The target is the YcgL domain-containing protein, or possibly one domain of it.

Target sequence: MQREEIKTKQAQGASFDTHIIANPANPREWIVLLKKGAGTSFFLVDQQEQVESFADLNGLIEELRLLGIKGAEIHL

Starting nanobody, numbered sequentially along the chain: QVQLVESGGGLVQAGGSLRLSCAASGFTSIPILMGWYRQAPGKQRELVAAIILGVITEYADFVEGRFTISRGNAKNTVYLQMNSLSVEDTAVYYCATTTTLVLDLPPDYWGQGTQVTVSS

Predicted complex (target, then binder):
Amino acid sequence: MQREEIKTKQAQGASFDTHIIANPANPREWIVLLKKGAGTSFFLVDQQEQVESFADLNGLIEELRLLGIKGAEIHL
Amino acid sequence: QVQLVESGGGLVQAGGSLRLSCAASGFTSIPILMGWYRQAPGKQRELVAAIILGVITEYADFVEGRFTISRGNAKNTVYLQMNSLSVEDTAVYYCATTTTLVLDLPPDYWGQGTQVTVSS
């Protein structure tokens, strides 16, 4: 799910359970999983539809704030 | 070669319980999603439950809290605890995995399935 889609769905009243998980391909980086209710889960992807991976957790948190995400679980 | 081996199926009376097991081997990378699908005669195969990266669980609506997916102590092993079974749960149950981060695609690998039959 791209950033613009996340913003659009939140403006329409959607909320997400947000999970921060170690990237299995690079465990020193982080990926974001979004779950809408009991439905299908989606990874945060970039404009090329590739799963976005973050090396800096502080930067990741700021990106979530800019998306309007109010909370997240982090899985170490 | 990737292999998925299901076990634990069988005949059970309505209201009963079964525990399915799936052992996965032959992977060169960690499976992203491991899960259970089922197919009843004349119906399409449908998701029952999945676990993503060993931590996030998903359930189909028809599960209604009756089933629990869990990860075993051994890497790449998953279980499905099925309680309060009804005749409508009669199906072949398949273990399946997705090895990519694209979760809206069908699973890459499938087991041969294990029969679950619920008698009234």
């Amino acid at each position: 799910m791209q950033r613009e889609e996340i913003k659009t769905k939140q403006a329409q009243g959607a909320s997400f359970d947000t999970h921060i998980i170690a990237n299995p391909a690079n465990p020193r980086e982080w990926i974001v999983l979004l779950k809408k209710g009991a439905g299908t889960s989606f990874f945060l992807v970039d404009q090329q539809e590739q799963v976005e991976s973050f090396a800096d957790l502080n930067g990741l948190i700021e990106e979530l704030r800019l998306l309007g995400i109010k909370g997240a679980e982090i899985h170490l | 070669q990737v292999q998925l081996v299901e076990s634990g199926g069988g005949l059970v009376q309505a209201g009963g319980s079964l525990r399915l097991s799936c052992a996965a081997s032959g992977f060169t990378s960690i499976p992203i999603l491991m899960g259970w699908y089922r197919q009843a005669p004349g119906k399409q195969r449908e998701l029952v439950a999945a676990i993503i990266l060993g931590v996030i669980t998903e359930y189909a609506d028809f599960v209604e809290g009756r089933f629990t997916i869990s990860r075993g102590n051994a890497k790449n092993t998953v279980y499905l605890q099925m309680n309060s079974l009804s005749v409508e749960d009669t199906a072949v149950y398949y273990c399946a995995t997705t090895t990519t981060l694209v979760l809206d695609l069908p699973p890459d690998y499938w087991g041969q399935g294990t029969q679950v039959t619920v008698s009234s």

All structures and binding effects described here are predicted by computation, and none has been measured.

## Variant 1: positions 53 and 59

The starting nanobody serves as the first reference. This variant has aspartate in place of Leu53 and arginine in place of Tyr59, both in CDR2. Leu53 rests against the target's Ile21, Pro24 and Phe43, while Tyr59 only grazes its Ala38.

The pair is expected to reduce affinity greatly and is discarded. No reliable complex emerges. A charge on a nonpolar patch is a plausible cause, though the two effects cannot be separated.

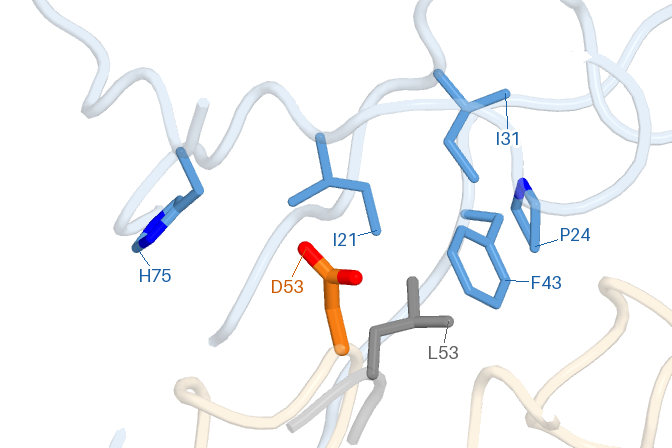
Aspartate (orange) in place of Leu53 (gray), with target residues including Ile21, Pro24 and Phe43 (blue). The close-ups each come from a single predicted structure, whose polar contacts are dashed; a bond that most other predictions lack is treated as absent in the text.

## Variant 2: positions 32 and 53

Methionine in place of Ile32, in CDR1, accompanies threonine in place of Leu53. Both original residues touch the target's Pro24.

Affinity is predicted to fall, so the reference stands. The binding geometry is uncertain. Small, polar threonine may cover the patch poorly, but methionine could also contribute.

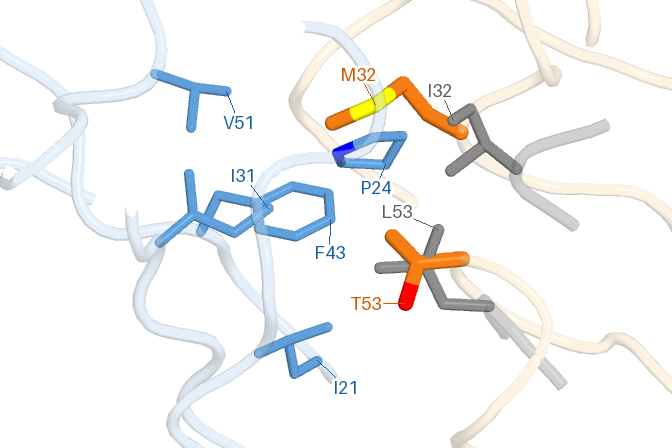
Threonine in place of Leu53 and methionine in place of Ile32, near target Ile21, Pro24 and Phe43.

## Variant 3: position 58

Histidine in place of Glu58 alters a CDR2 residue that hydrogen-bonds to the backbone and side chain of target Ser41.

The mutation is expected to reduce affinity and is dropped. The nanobody cannot be placed with confidence. A mostly neutral ring probably substitutes poorly for a carboxylate and its paired hydrogen-bond acceptors.

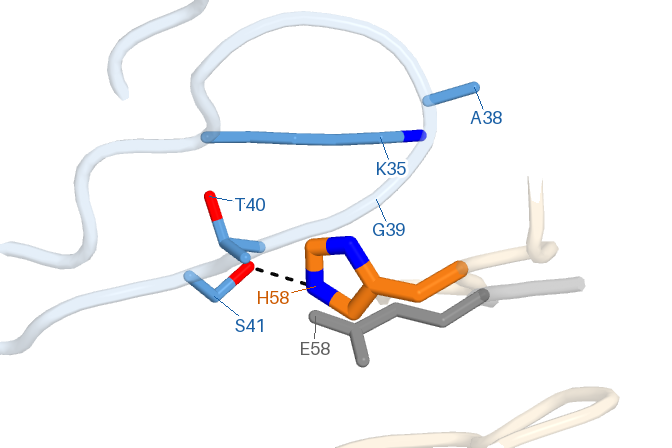
Histidine in place of Glu58, with target Lys35, Gly39 and Ser41.

## Variant 4: position 57

This variant puts aspartate in place of Thr57, a CDR2 residue whose backbone hydrogen-bonds to target Lys35.

Predicted affinity is essentially unchanged, and threonine stays. Aspartate only brushes Lys35. The original contact uses the main chain, which may explain why side-chain identity matters little.

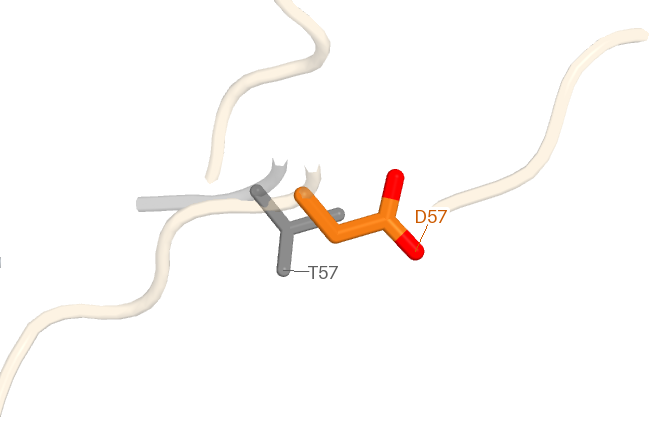
Aspartate in place of Thr57, with no target residue close enough to show.

## Variant 5: position 99

Glutamate in place of Thr99 changes a CDR3 residue that has no persistent target contact.

The expected effect on affinity is neutral, leaving the reference as it is. Glutamate likewise finds no steady partner, and a new contact between binder Glu58 and target Gly39 brings no evident benefit.

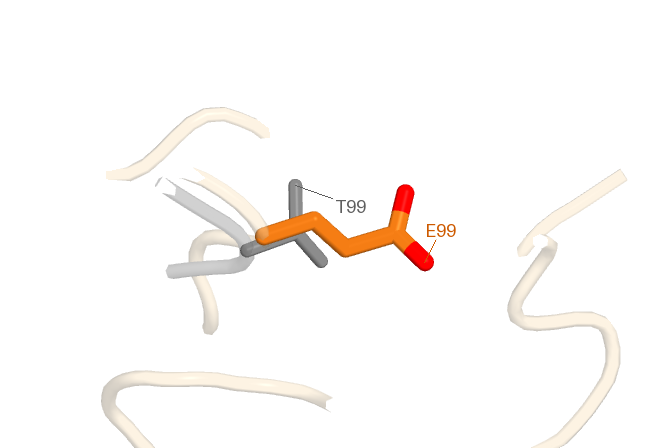
Glutamate in place of Thr99, with no target residue near enough to draw.

## Variant 6: position 56

Valine in place of Ile56 shortens a CDR2 side chain lying against the target's strand residues His19, Leu33 and His75.

This is expected to enhance affinity, and the variant becomes the reference. Valine keeps the His19 and Leu33 contacts but loses His75 in this model. The smaller branched group may sit more comfortably, although the contacts alone do not explain the gain.

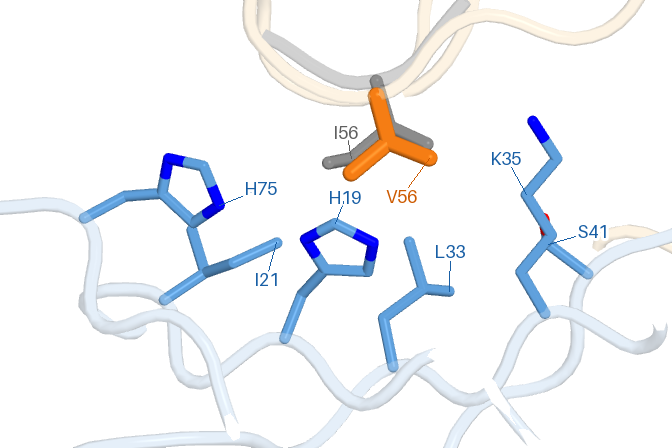
Valine in place of Ile56, with target His19, Leu33 and His75.

## Variant 7: position 53

Phenylalanine in place of Leu53 introduces a ring where leucine meets the target's Ile21, Pro24 and Phe43.

A large reduction in affinity is predicted, and leucine is retained. No dependable binding arrangement is found. Since both residues are nonpolar, the site appears to select for size and shape as well as hydrophobicity.

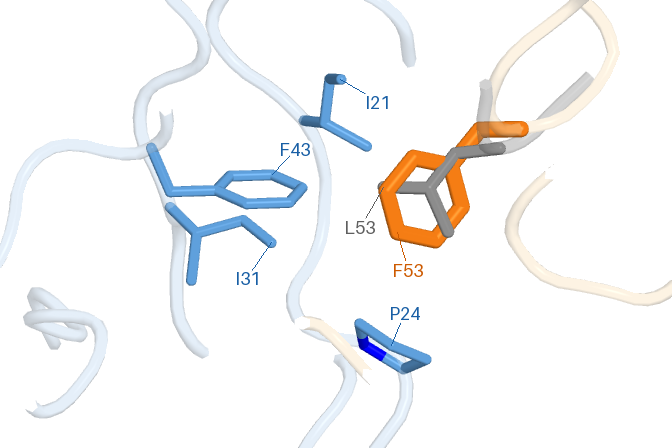
Phenylalanine in place of Leu53, beside target Ile21, Pro24 and Phe43.

## Variant 8: position 101

In CDR3, methionine stands in place of Leu101, which contacts the target's Phe43 and Val51.

The mutation is expected to enhance affinity and is carried forward. Methionine has the same partners, so its longer, more flexible chain perhaps conforms better to their nonpolar surface.

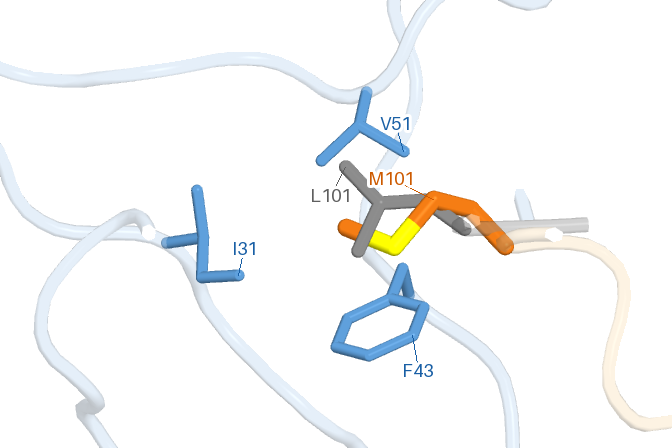
Methionine in place of Leu101, with target Ile31, Phe43 and Val51.

## Variant 9: position 58

Aspartate in place of Glu58 shortens the side chain while preserving its charge. In the current reference, glutamate touches target Lys35 and Ala38 and hydrogen-bonds to Ser41 and the Gly39 backbone.

Enhanced affinity is predicted, making this the new reference. Aspartate gives up Ser41, keeps the other contacts and forms a salt bridge with Lys35. The shorter tether probably positions the carboxylate better for that positive charge.

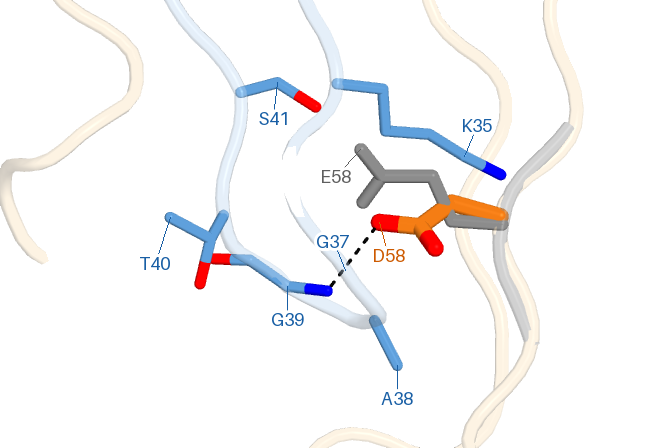
Aspartate in place of Glu58, with target Lys35, Ala38, Gly39 and Ser41.

## Variant 10: position 32

Leucine in place of Ile32 moves a branch point in a side chain that now leans on target Phe43.

This is expected to reduce affinity sharply, so isoleucine remains. Leucine still touches Phe43, leaving the loss unexplained by contacts. Branching near the backbone may matter for local packing or the shape of CDR1.

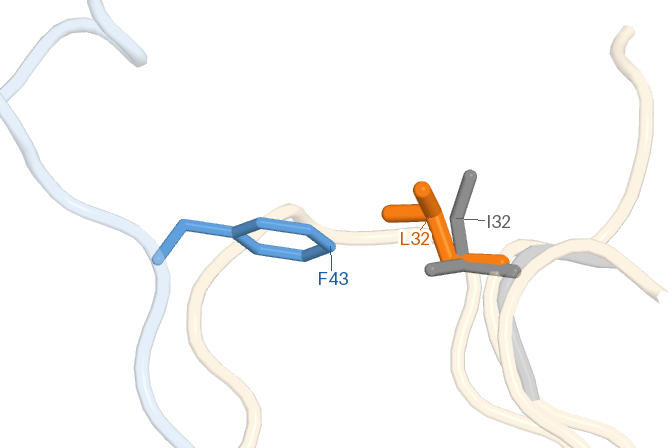
Leucine in place of Ile32, next to target Phe43.

## Variant 11: positions 52 and 58

Methionine in place of Ile52 is combined with alanine in place of Asp58. In CDR2, Ile52 contacts target Leu33, while Asp58 engages target Lys35, Ala38 and Gly39.

Predicted affinity drops steeply, and neither mutation is kept. The modelled complex is unreliable. Alanine cannot form the salt bridge, a likely cost, but altered packing at position 52 may share the blame.

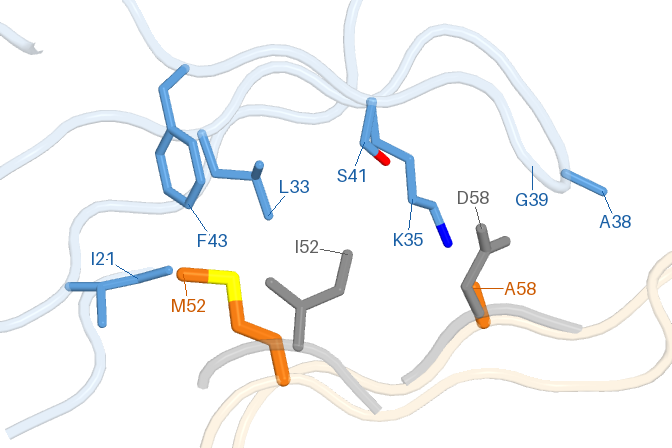
Alanine in place of Asp58 and methionine in place of Ile52, overlaid on the reference pose near target Leu33, Lys35 and Gly39.

## Variant 12: position 103

Lysine in place of Leu103 adds charge to a CDR3 position that touches the target's Ser41 and Phe43.

Affinity is expected to stay about level, and the reference holds. Lysine reaches target Met1, Val45 and Glu49, forming a salt bridge with the last, and makes a main-chain hydrogen bond with Phe43. Binder Met101 gains target Pro24 and Ile31, and binder Leu105 gains Phe43. However, binder Val56 loses target Ile21, and Asp58 loses its Lys35 salt bridge and Ala38 contact. Gains in CDR3 seem to offset losses in CDR2.

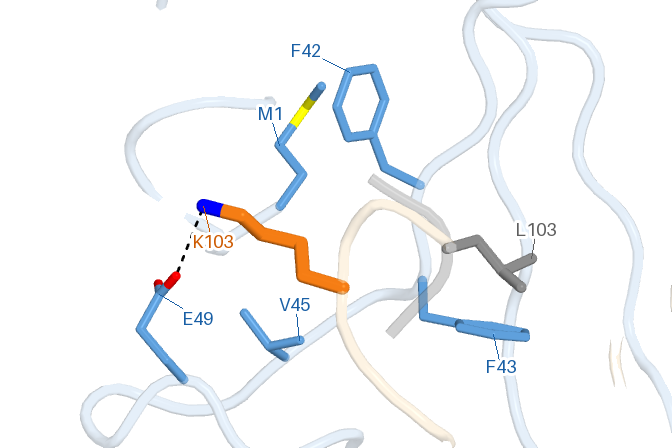
Lysine in place of Leu103, with the reference overlaid on the new pose near target Phe43, Val45 and Glu49.

## Variant 13: position 58

Glutamine in place of Asp58 substitutes a longer, neutral amide for the charged partner of target Lys35.

The mutation is expected to reduce affinity and is set aside. Glutamine hydrogen-bonds to target Ser41 and the Gly39 backbone, and binder Met101 picks up target Pro24. These contacts apparently cannot make up for the lost salt bridge and packing against Lys35 and Ala38.

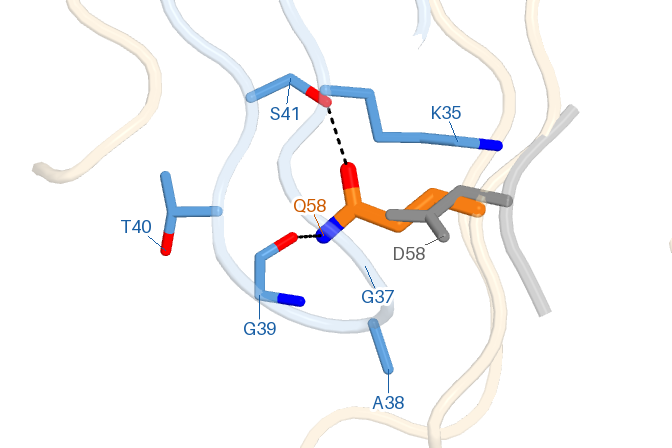
Glutamine in place of Asp58, with target Lys35, Gly39 and Ser41.

## Variant 14: position 103

Tyrosine in place of Leu103 enlarges the side chain next to target Ser41 and Phe43.

Reduced affinity is predicted, so leucine stays. Tyrosine lies against target Phe42 and Val45 and forms a main-chain hydrogen bond with Phe43. Binder Met101 and Leu105 gain the same contacts as with lysine, while Val56 again loses target Ile21 and Asp58 its salt bridge. Tyrosine offers no replacement ion pair, which may explain the different outcome.

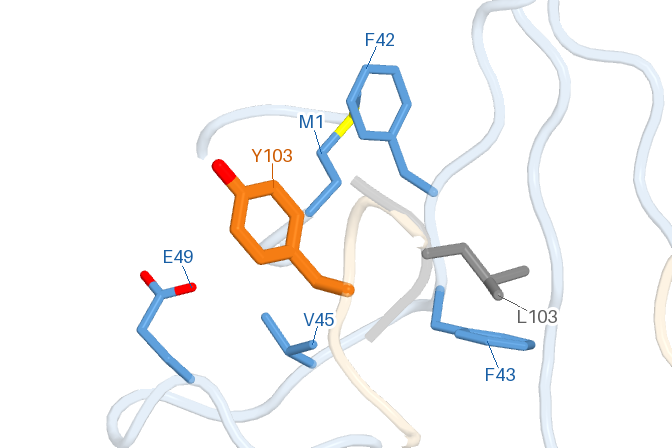
Tyrosine in place of Leu103, with the reference overlaid on the new pose near target Phe42, Phe43 and Val45.

## Variant 15: position 55

Asparagine in place of Val55 changes a CDR2 residue seated against the target's Ile21 and His75.

This is expected to reduce affinity greatly, and valine is retained. Asparagine touches only His75. The likely penalty is lost nonpolar contact with Ile21, perhaps together with the cost of stripping water from an amide.

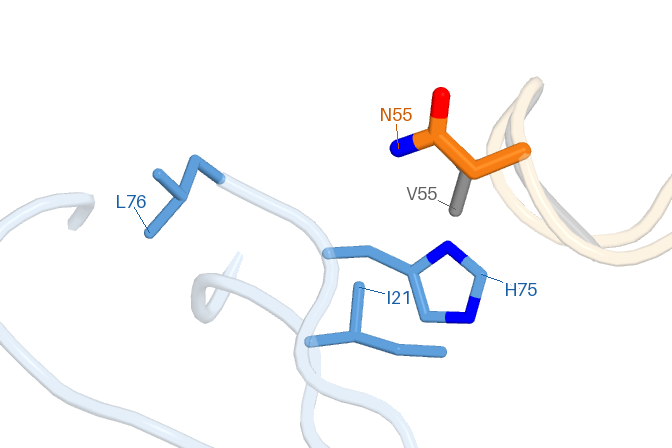
Asparagine in place of Val55, with target Ile21, His75 and Leu76.

## Variant 16: positions 31 and 101

Isoleucine in place of Pro31 comes with tyrosine in place of Met101. Pro31, in CDR1, has no lasting target contact, whereas Met101 touches the target's Phe43 and Val51.

Together they are expected to enhance affinity, and both are adopted. Tyrosine keeps both partners, Ile31 makes no steady contact, and neighboring binder Ile30 now meets target Pro24. Removing proline may let CDR1 adjust, and the ring may offer broader packing, but neither mutation can be credited alone.

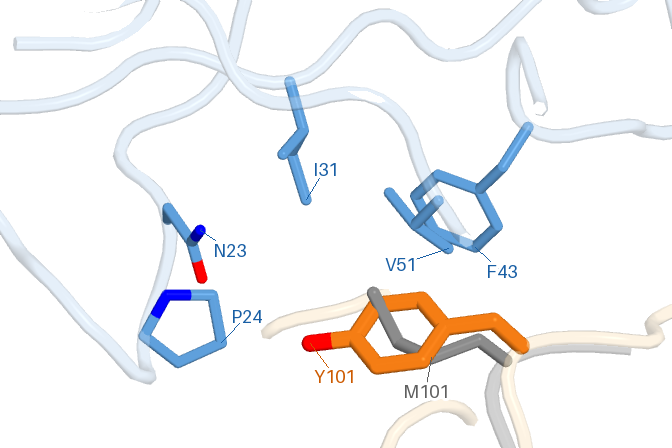
Tyrosine in place of Met101, with target Pro24, Phe43 and Val51.

## The resulting design

Variant 16 ranks best overall, with a confidently modelled interface and much greater predicted affinity than the starting nanobody. It differs from the start by carrying Ile31, Val56, Asp58 and Tyr101.

Final sequence: QVQLVESGGGLVQAGGSLRLSCAASGFTSIIILMGWYRQAPGKQRELVAAIILGVVTDYADFVEGRFTISRGNAKNTVYLQMNSLSVEDTAVYYCATTTTYVLDLPPDYWGQGTQVTVSS

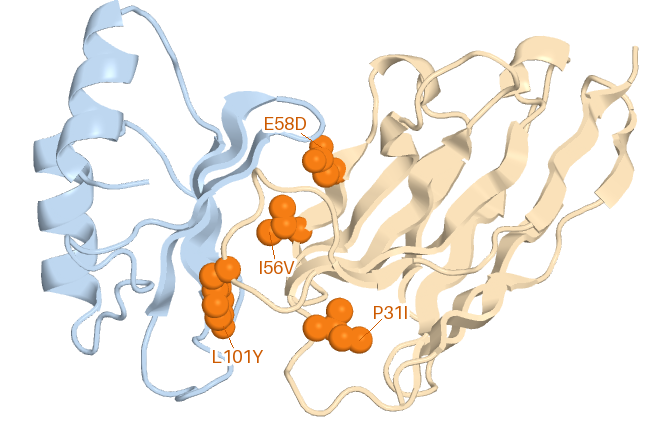
The final complex, with the target pale blue, the binder pale orange and side chains that differ from the start as orange spheres.

The predictions favor a binder that covers the target's nonpolar surface around Ile21, Pro24, Leu33 and Phe43 with closely fitted side chains. The nanobody's Ile32, Ile52, Leu53, Val55 and Val56 supply much of this cover, with Val56 touching target His19, Ile21, Leu33 and His75 in the final model. At binder position 101, methionine suits target Phe43 and Val51, as does tyrosine when accompanied by isoleucine at 31. Position 58 favors a short acidic side chain that pairs with target Lys35 and accepts a hydrogen bond from the Gly39 backbone.

On the binder, the predictions argue against phenylalanine at 53, leucine at 32, asparagine at 55, tyrosine at 103 and loss of the negative charge at 58. Polar residues at 53 also look unfavorable, though they appear only in double mutants. Acidic residues at 57 or 99 and lysine at 103 are tolerated without benefit. Above all, the predictions favor matching side-chain shape across the nonpolar patch while preserving the salt bridge beside it.